# Designing an antibody Fv against a DUF3127 domain-containing protein

The target was a DUF3127 domain-containing protein from Flavobacteriia, possibly a single domain of it: MKDLLTSIKAQTSNSFSRQFTVTEPKADKTGKLKLWDLLTEIEESTSEPTKQLCSVAPEYEKHRRNVNLDKFSDAHLGDEVEILARFYPSEKRTVKLRLFVRVLKGPKRTKKVARAEYTYEAVHEKQLSKAS

The starting Fv, numbered sequentially along each chain (H: heavy, L: light, target residues unprefixed), was: VH: EVQLQESGPSLVKPSQTLSLTCSVTGDSDTKVIISWIRKFPGNKLEYMGYILPGGGAYYHPSLKSRISITRDTSKNQYYLQLNSVTTEDTATYYCARHPKPYWGQGTSVTVSS VL: DIVLTQSPATLSVTPGDSVSLSCRASQSVSNDLHWYQQKSHESPRLLIKYASTLESGIPSRFSGSGSGTDFTLSINSVETEDFGMYFCQQLWSTPFTFGGGTKLEIK

Backbone model:
Amino acid sequence: MKDLLTSIKAQTSNSFSRQFTVTEPKADKTGKLKLWDLLTEIEESTSEPTKQLCSVAPEYEKHRRNVNLDKFSDAHLGDEVEILARFYPSEKRTVKLRLFVRVLKGPKRTKKVARAEYTYEAVHEKQLSKAS
Amino acid sequence: EVQLQESGPSLVKPSQTLSLTCSVTGDSDTKVIISWIRKFPGNKLEYMGYILPGGGAYYHPSLKSRISITRDTSKNQYYLQLNSVTTEDTATYYCARHPKPYWGQGTSVTVSS
Amino acid sequence: DIVLTQSPATLSVTPGDSVSLSCRASQSVSNDLHWYQQKSHESPRLLIKYASTLESGIPSRFSGSGSGTDFTLSINSVETEDFGMYFCQQLWSTPFTFGGGTKLEIK
């Protein structure tokens, strides 16, 4: 457990970054990035961190994820948005991935848009959800 | 034409697990979000959670310890499981699709001895 | 948690009247405020998204306004089919929340 968190943290320092442009289909009538498109972009940014987690800790290959979102501002049509993802220490048997969403304004200047946090919990076969 | 239909038991005993299915028909889009909402007696709505296209879910904090939202993409079905129910979980349960909004008809669930 | 307070709780009107329904958020939600109608024994129907954008297929007598914390749903010349419950919803931050609703009823 401690070795897993240490290994993940050593590998993930600034190693997960993804950028996208707010295009017209992703913006509302006022030019603001729509919620559901933001959530989709955030989830896409979890793909590589999840692969890394499962590589280091195969018991997470089957996992349950819970996501929370805190918004601070809006991104707008034409904005270049960067999503940075980092693993953080968490309680026993869980792993946290925080994603920091920001608009790139210029050299070393950004506007904070949102923070998302995914909590991963490994799922044993007996704990899988059942179809009724 | 996209249609959503909730199904499951209408009566569940306290302490049991409530299991509901949302069946989606007429929808070929795989990048949709399915949420679960419930309406209590007295017309109070609660956003229970959602599941994203990649399988990540959100759960309301008050339900986090006993709720699960999952899916079977091959069947285009989405599932709600609520453990350890009480009479306070008596409600009409809806599934809804995003971003293009479609709602199911709702299914009434009573939790009673 | 972001609390949405709707007022009035009940509004009794005659068909043909014009009305405004209020939704106030406990903190800014920008324009991530959405309005739903729910008639008896029906599922909720989205009327207005992003504070002011009319959903496809919704009559133009419905309109929405506001930003930040104060939002209004307006119905110009209420028709008999408009009676029912109206809810606002914020999709700014989790937990996503609904207002307590306004009942629009015939006088």

All structures and binding effects described here came from computation rather than experiment.

## CDR-H2 and the light-chain loops

In trial 1, H:L52F and L:S30N weakened predicted binding relative to the starting design, the first reference. In CDR-H2, leucine had rested against E43 of the target's helix. Phenylalanine also reached L39 and T40, but the backbone hydrogen bonds from H:G54 and H:G55 to E43 disappeared. In CDR-L1, asparagine kept serine's hydrogen bond to D74 and lost the one to K32. Either mutation could have been responsible.

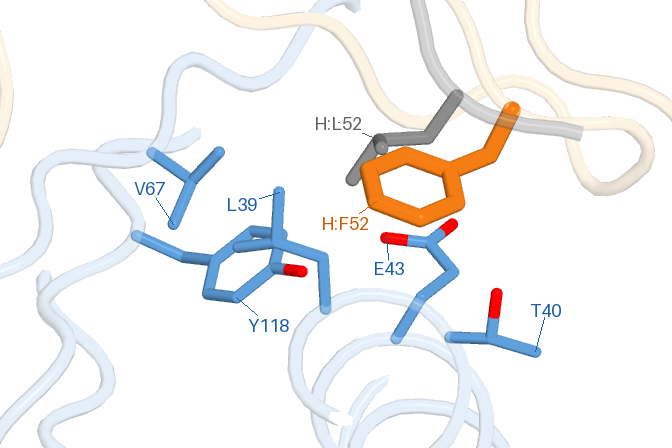
H:L52F is shown near L39, T40 and E43, with the old side chain gray, the new one orange and target residues blue. Only one of the repeated predictions is pictured each time, with dashes for its possible hydrogen bonds; the text goes by what most predictions agree on, which may be fewer bonds.

Trial 2 combined H:Y50K with L:Y50K, and the modelled interface deteriorated sharply. The heavy-chain tyrosine had lain against L39 and V67, whereas lysine only grazed L39. The light-chain tyrosine had covered D28 and K34, and its replacement formed a salt bridge with D28. That charge pair was probably poor compensation for removing broad aromatic surfaces.

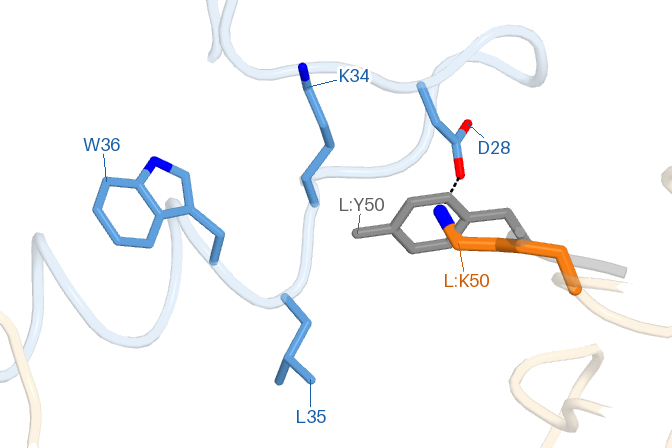
L:Y50K is shown with D28, K34, L35 and W36.

H:A57Y and H:H98Q, in trial 3, left predicted binding about the same. Tyrosine preserved alanine's backbone pairing with the target strand at R65 and V67 and added side-chain contact along R64 to N66, but H:Y59 lost its hold on R64 and N66. In CDR-H3, glutamine stayed against W36 and added a hydrogen bond to it. Gains and losses may have cancelled.

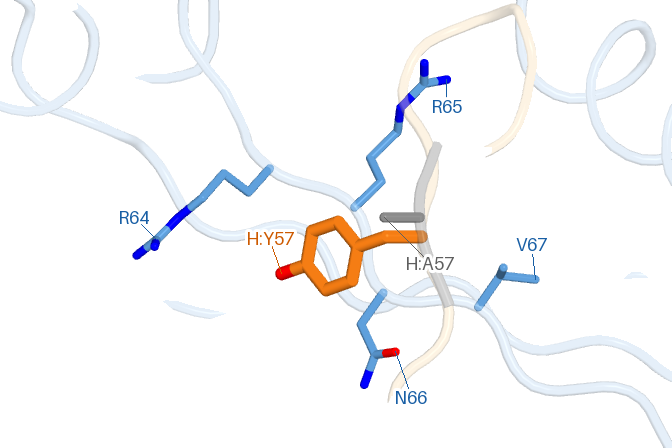
H:A57Y is shown beside R64, R65, N66 and V67.

Trial 4 paired H:L52F with H:Y59H and came out level in the prediction. Phenylalanine again reached L39, while histidine traded tyrosine's packing against R64 and N66 for a further hydrogen bond to N66. The bonds from H:G54 and H:G55 to E43 vanished here too, so their loss alone seemed insufficient to explain trial 1.

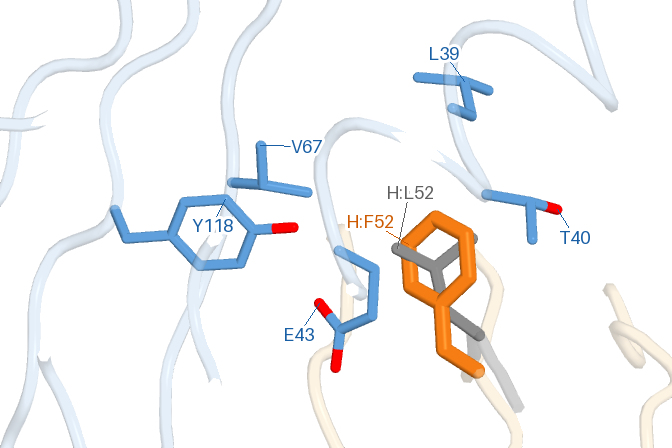
H:L52F is shown with L39, T40, E43 and V67.

With L:D32E and L:Y50F in trial 5, expected affinity hardly changed. Glutamate gave up aspartate's salt bridge to K71 but also escaped the nearby negative charge of D74, a plausibly even exchange. Phenylalanine kept a ring against D28, though contact with K34 was lost. The tyrosine hydroxyl thus appeared dispensable in this pairing.

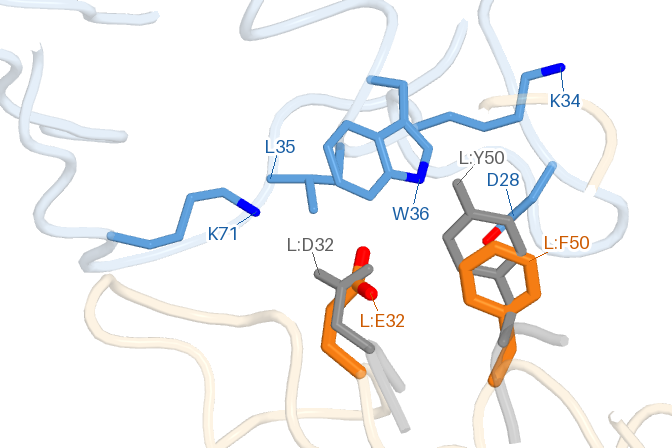
L:Y50F and L:D32E are shown with D28, K34, L35 and K71.

Trial 6, H:Y58R with L:W92M, fell far behind in the prediction. Tyrosine had touched V67, and the CDR-L3 tryptophan had spread across K71, F72, S73 and D74. The mutant could not be placed reliably on the target, so its contacts were unknown. A flexible methionine would plausibly struggle to replace so broad a ring system, although the arginine may also have mattered.

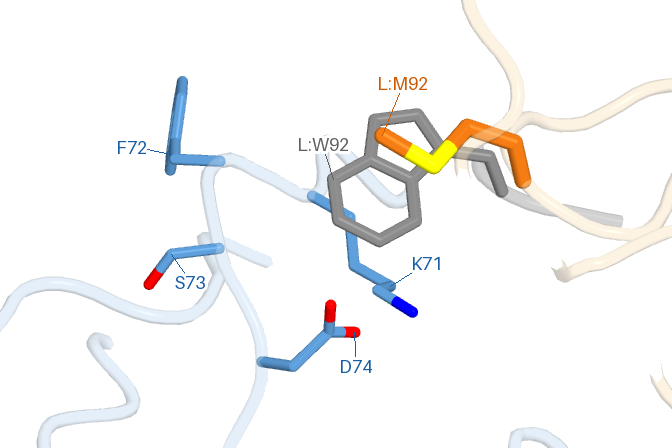
L:W92M is shown with K71, F72, S73 and D74.

## The target helix and its neighboring strand

The mutations of trial 7, H:H98V and L:T94I, were predicted to destabilize the complex. Valine still touched W36, but neighboring H:P99 no longer did. Threonine in CDR-L3 had hydrogen-bonded to the backbone of L69 through both its own backbone and its hydroxyl. Isoleucine, which has no hydroxyl, made only packing contact there, and this lost polar anchoring was a plausible cost.

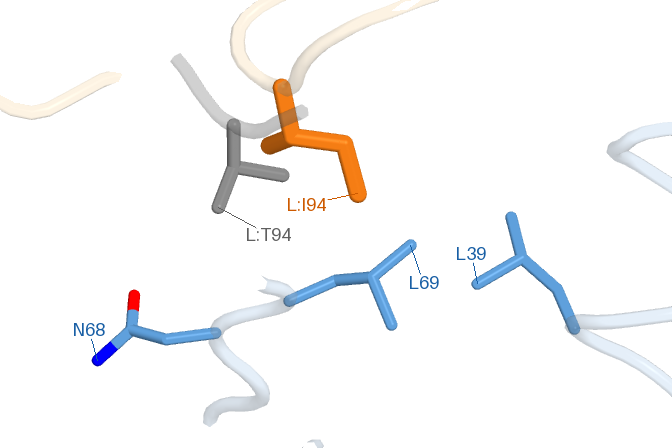
L:T94I is shown near L39, N68 and L69.

Trial 8 tested H:H98N alone, with no appreciable effect on predicted binding. Asparagine sat against W36 as histidine had, suggesting that this contact did not require a ring.

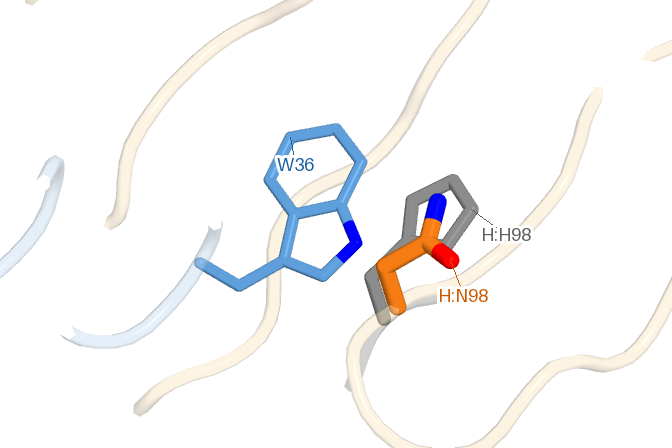
H:H98N is shown beside W36.

In trial 9, the single mutation H:G54L improved the modelled interface. Glycine had offered only backbone hydrogen bonds to E43 and R65. Leucine kept these and laid its side chain against E43 and E44, although the framework residue H:K64 lost a backbone bond to R64. Glutamate has a nonpolar stem beneath its charged tip, and covering those stems probably supplied the gain. This design became the reference.

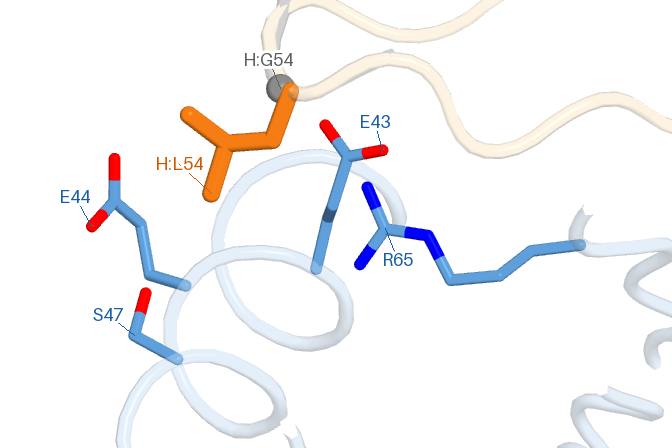
H:G54L is shown with E43, E44, S47 and R65.

Trial 10 added H:A57T and L:F96Y, and predicted binding was stronger again. Threonine retained the backbone pairing with R65 and V67, and its hydroxyl added a hydrogen bond to the R65 backbone. The CDR-L3 tyrosine touched L35 just as phenylalanine had. Elsewhere, H:L52 gained L39 and L:T94 gained N68, while H:Y58 lost V67. The new hydrogen bond was a plausible contributor, but neither mutation was tested alone. Both passed into the new reference.

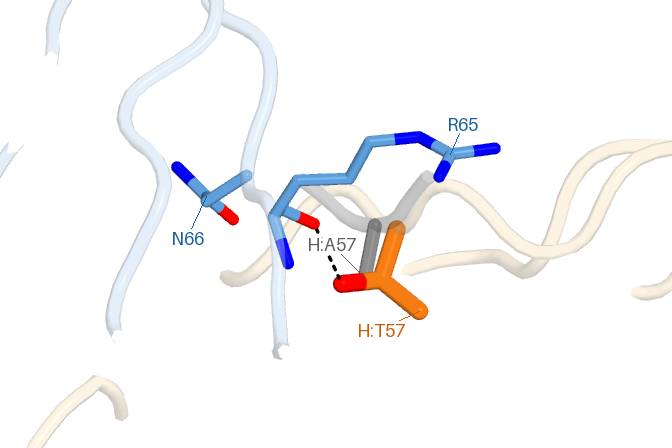
H:A57T is shown beside R65 and N66.

Trial 11 brought in H:G56T, H:H98N and the reversion L:Y96F, a combination expected to enhance affinity. Glycine had made only a backbone bond to E43. Threonine kept it, added a side-chain hydrogen bond to E43, and nestled against R64, R65, N66 and Y118, bridging helix and strand. Asparagine hydrogen-bonded to W36, and the restored phenylalanine touched both L35 and W36.

The strand contacts also shifted: H:L54 and H:T57 lost hydrogen bonds to R65, while H:Y50, H:T57 and H:Y58 engaged N66. Since H:H98N had been neutral in the starting design, filling the space beside H:G56 was an attractive explanation, though an unproven one. All three mutations were carried into the reference.

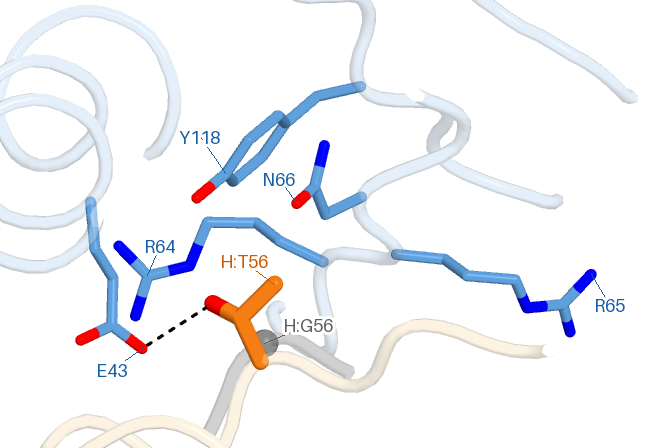
H:G56T is shown among E43, R64, R65, N66 and Y118.

## The charged loops and the W36 patch

H:G55N and L:N31I made little difference to predicted binding in trial 12. The CDR-H2 asparagine kept the backbone bond to E43 and added one to H63. In CDR-L1, isoleucine stayed against K32 but could not reproduce asparagine's hydrogen bond to D28. That bond had also disappeared in trial 5, so it seemed expendable. The reference was unchanged.

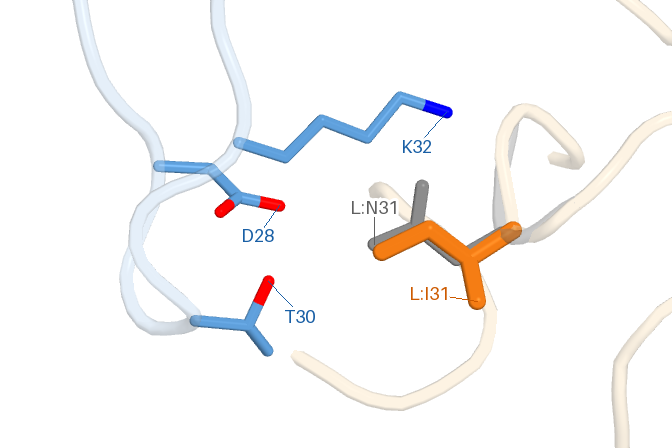
L:N31I is shown with D28, T30 and K32.

Trial 13 introduced L:S30D and L:Y50M, which were expected to reduce affinity. Serine had hydrogen-bonded to both K32 and D74. Aspartate formed a salt bridge with K32 but placed a negative charge near D74, whereas a neutral hydroxyl could suit both neighbors. Methionine left tyrosine's place against D28 and K34 and touched K32 instead. Repulsion and loss of the ring may both have contributed.

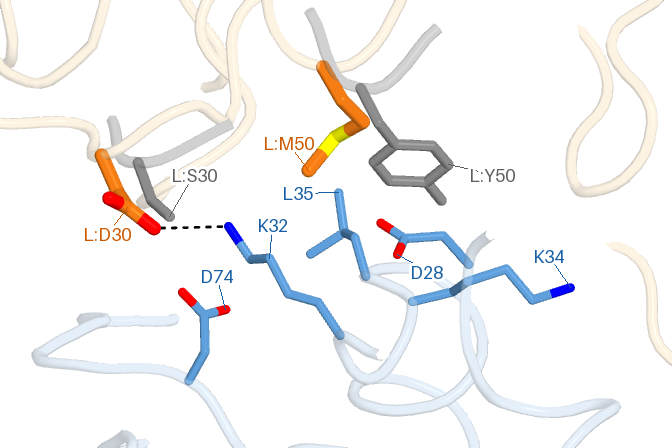
L:S30D and L:Y50M are shown with D28, K32, K34 and D74.

In trial 14, H:I33L with L:L91V made predicted binding much weaker. The CDR-H1 leucine still met W36, as isoleucine had. In CDR-L3, the shorter valine retained L35 but no longer reached W36. So small a change in contacts did not fully explain so large an effect, though it suggested that the exact shape of the side chains around W36 mattered.

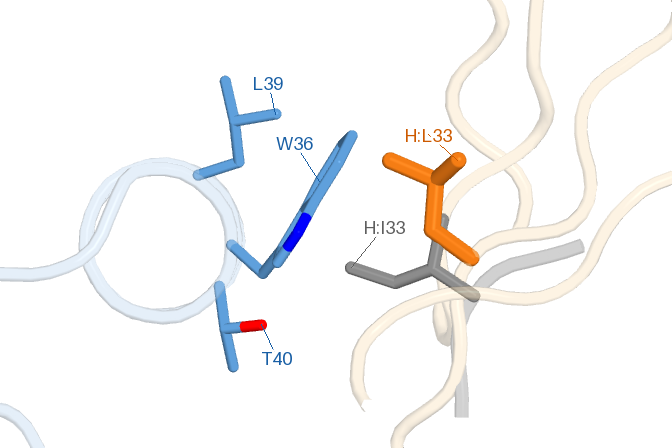
H:I33L is shown with W36, L39 and T40.

Trial 15 combined H:L54N, L:N31Y and L:S93D and came out far behind in the prediction. It removed the leucine covering E43 and E44, put a bulky ring where asparagine had met D28 and K32, and replaced the serine bonded to the K71 backbone. No trustworthy binding arrangement emerged, so the contributions could not be separated.

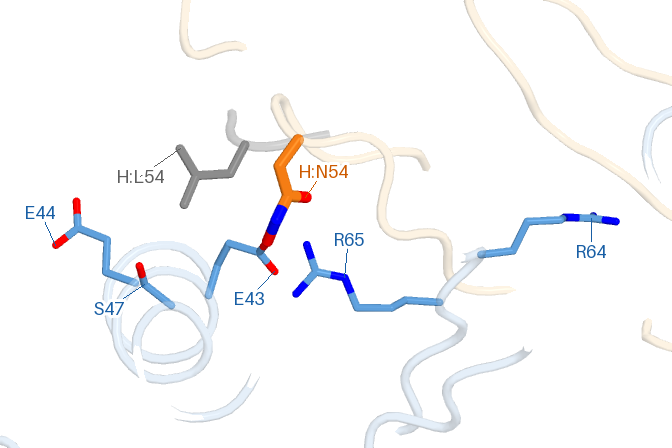
H:L54N is shown near E43, E44, S47, R64 and R65.

With L:Y50R and L:S93D in trial 16, the modelled interface deteriorated greatly. Arginine formed salt bridges with D28 and D74, but lost tyrosine's contact with K34 and approached the positive K32. Aspartate forfeited serine's bond to the K71 backbone and sat near the negative D70. As in trial 2, new salt bridges did not rescue the design, perhaps because each introduced charge here also met a like charge.

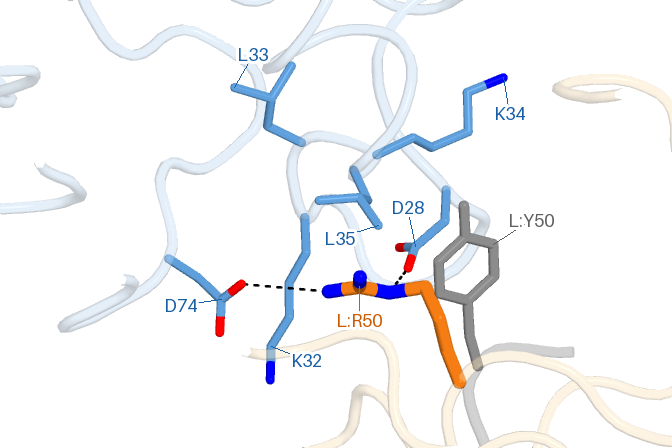
L:Y50R is shown with D28, K32, K34 and D74.

Trial 17, comprising L:N31L, L:L91M and L:W92Y, was predicted to destabilize the complex severely. Leucine lost the bond to D28 and only brushed K32, while methionine maintained contact with L35 and W36. Tyrosine touched only K71, giving up tryptophan's hydrogen bond to that residue's backbone and its coverage of F72 through D74. Together with trial 6, this pointed to a need for tryptophan, although neither trial isolated it.

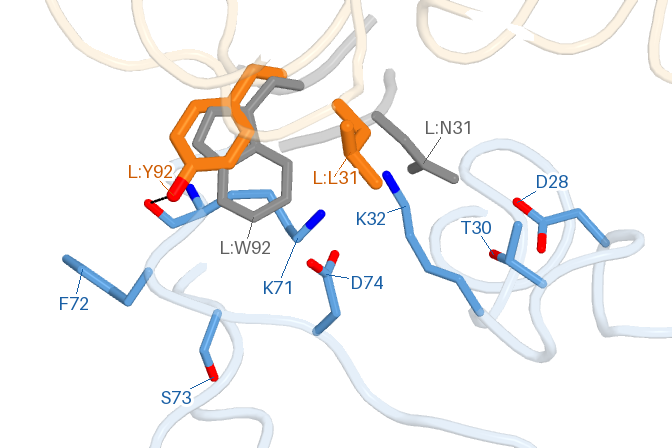
L:W92Y and L:N31L are shown with D28, K32, K71, F72, S73 and D74.

## The interface as a whole

The best design was the reference from trial 11, carrying H:G54L, H:G56T, H:A57T and H:H98N with the original light chain. Its predicted binding was far stronger than that of the start, and its interface was modelled with confidence.

Its sequence was: VH: EVQLQESGPSLVKPSQTLSLTCSVTGDSDTKVIISWIRKFPGNKLEYMGYILPLGTTYYHPSLKSRISITRDTSKNQYYLQLNSVTTEDTATYYCARNPKPYWGQGTSVTVSS VL: DIVLTQSPATLSVTPGDSVSLSCRASQSVSNDLHWYQQKSHESPRLLIKYASTLESGIPSRFSGSGSGTDFTLSINSVETEDFGMYFCQQLWSTPFTFGGGTKLEIK

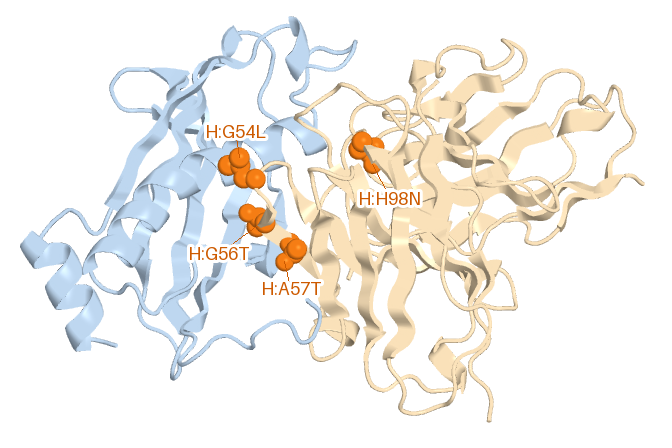
The whole final complex is shown with the target pale blue, the binder pale orange and the side chains that differ from the start as orange spheres.

The predictions favored a CDR-H2 that filled the space along the target's helix and strand while keeping backbone hydrogen bonds to both. The clearest evidence supported a nonpolar side chain, H:L54, against E43 and E44. The small, hydroxyl-bearing H:T56 and H:T57 suited the region from E43 to N66, though each arrived with other mutations.

Around L35, W36 and L39, the favored surface was closely fitted and largely hydrophobic, built from H:I33, H:Y50, H:L52, L:L91 and L:F96, with polar H:N98 beside W36. The charged loops appeared to prefer an aromatic ring at L:Y50 and the broad tryptophan L:W92. Neutral hydroxyls served well at L:S30, between K32 and D74, and at L:S93 and L:T94, against the target backbone.

The predictions argued against shrinking or reshaping the side chains around W36, trading aromatic rings for flexible chains, and adding charges where the target's acidic and basic residues lay side by side.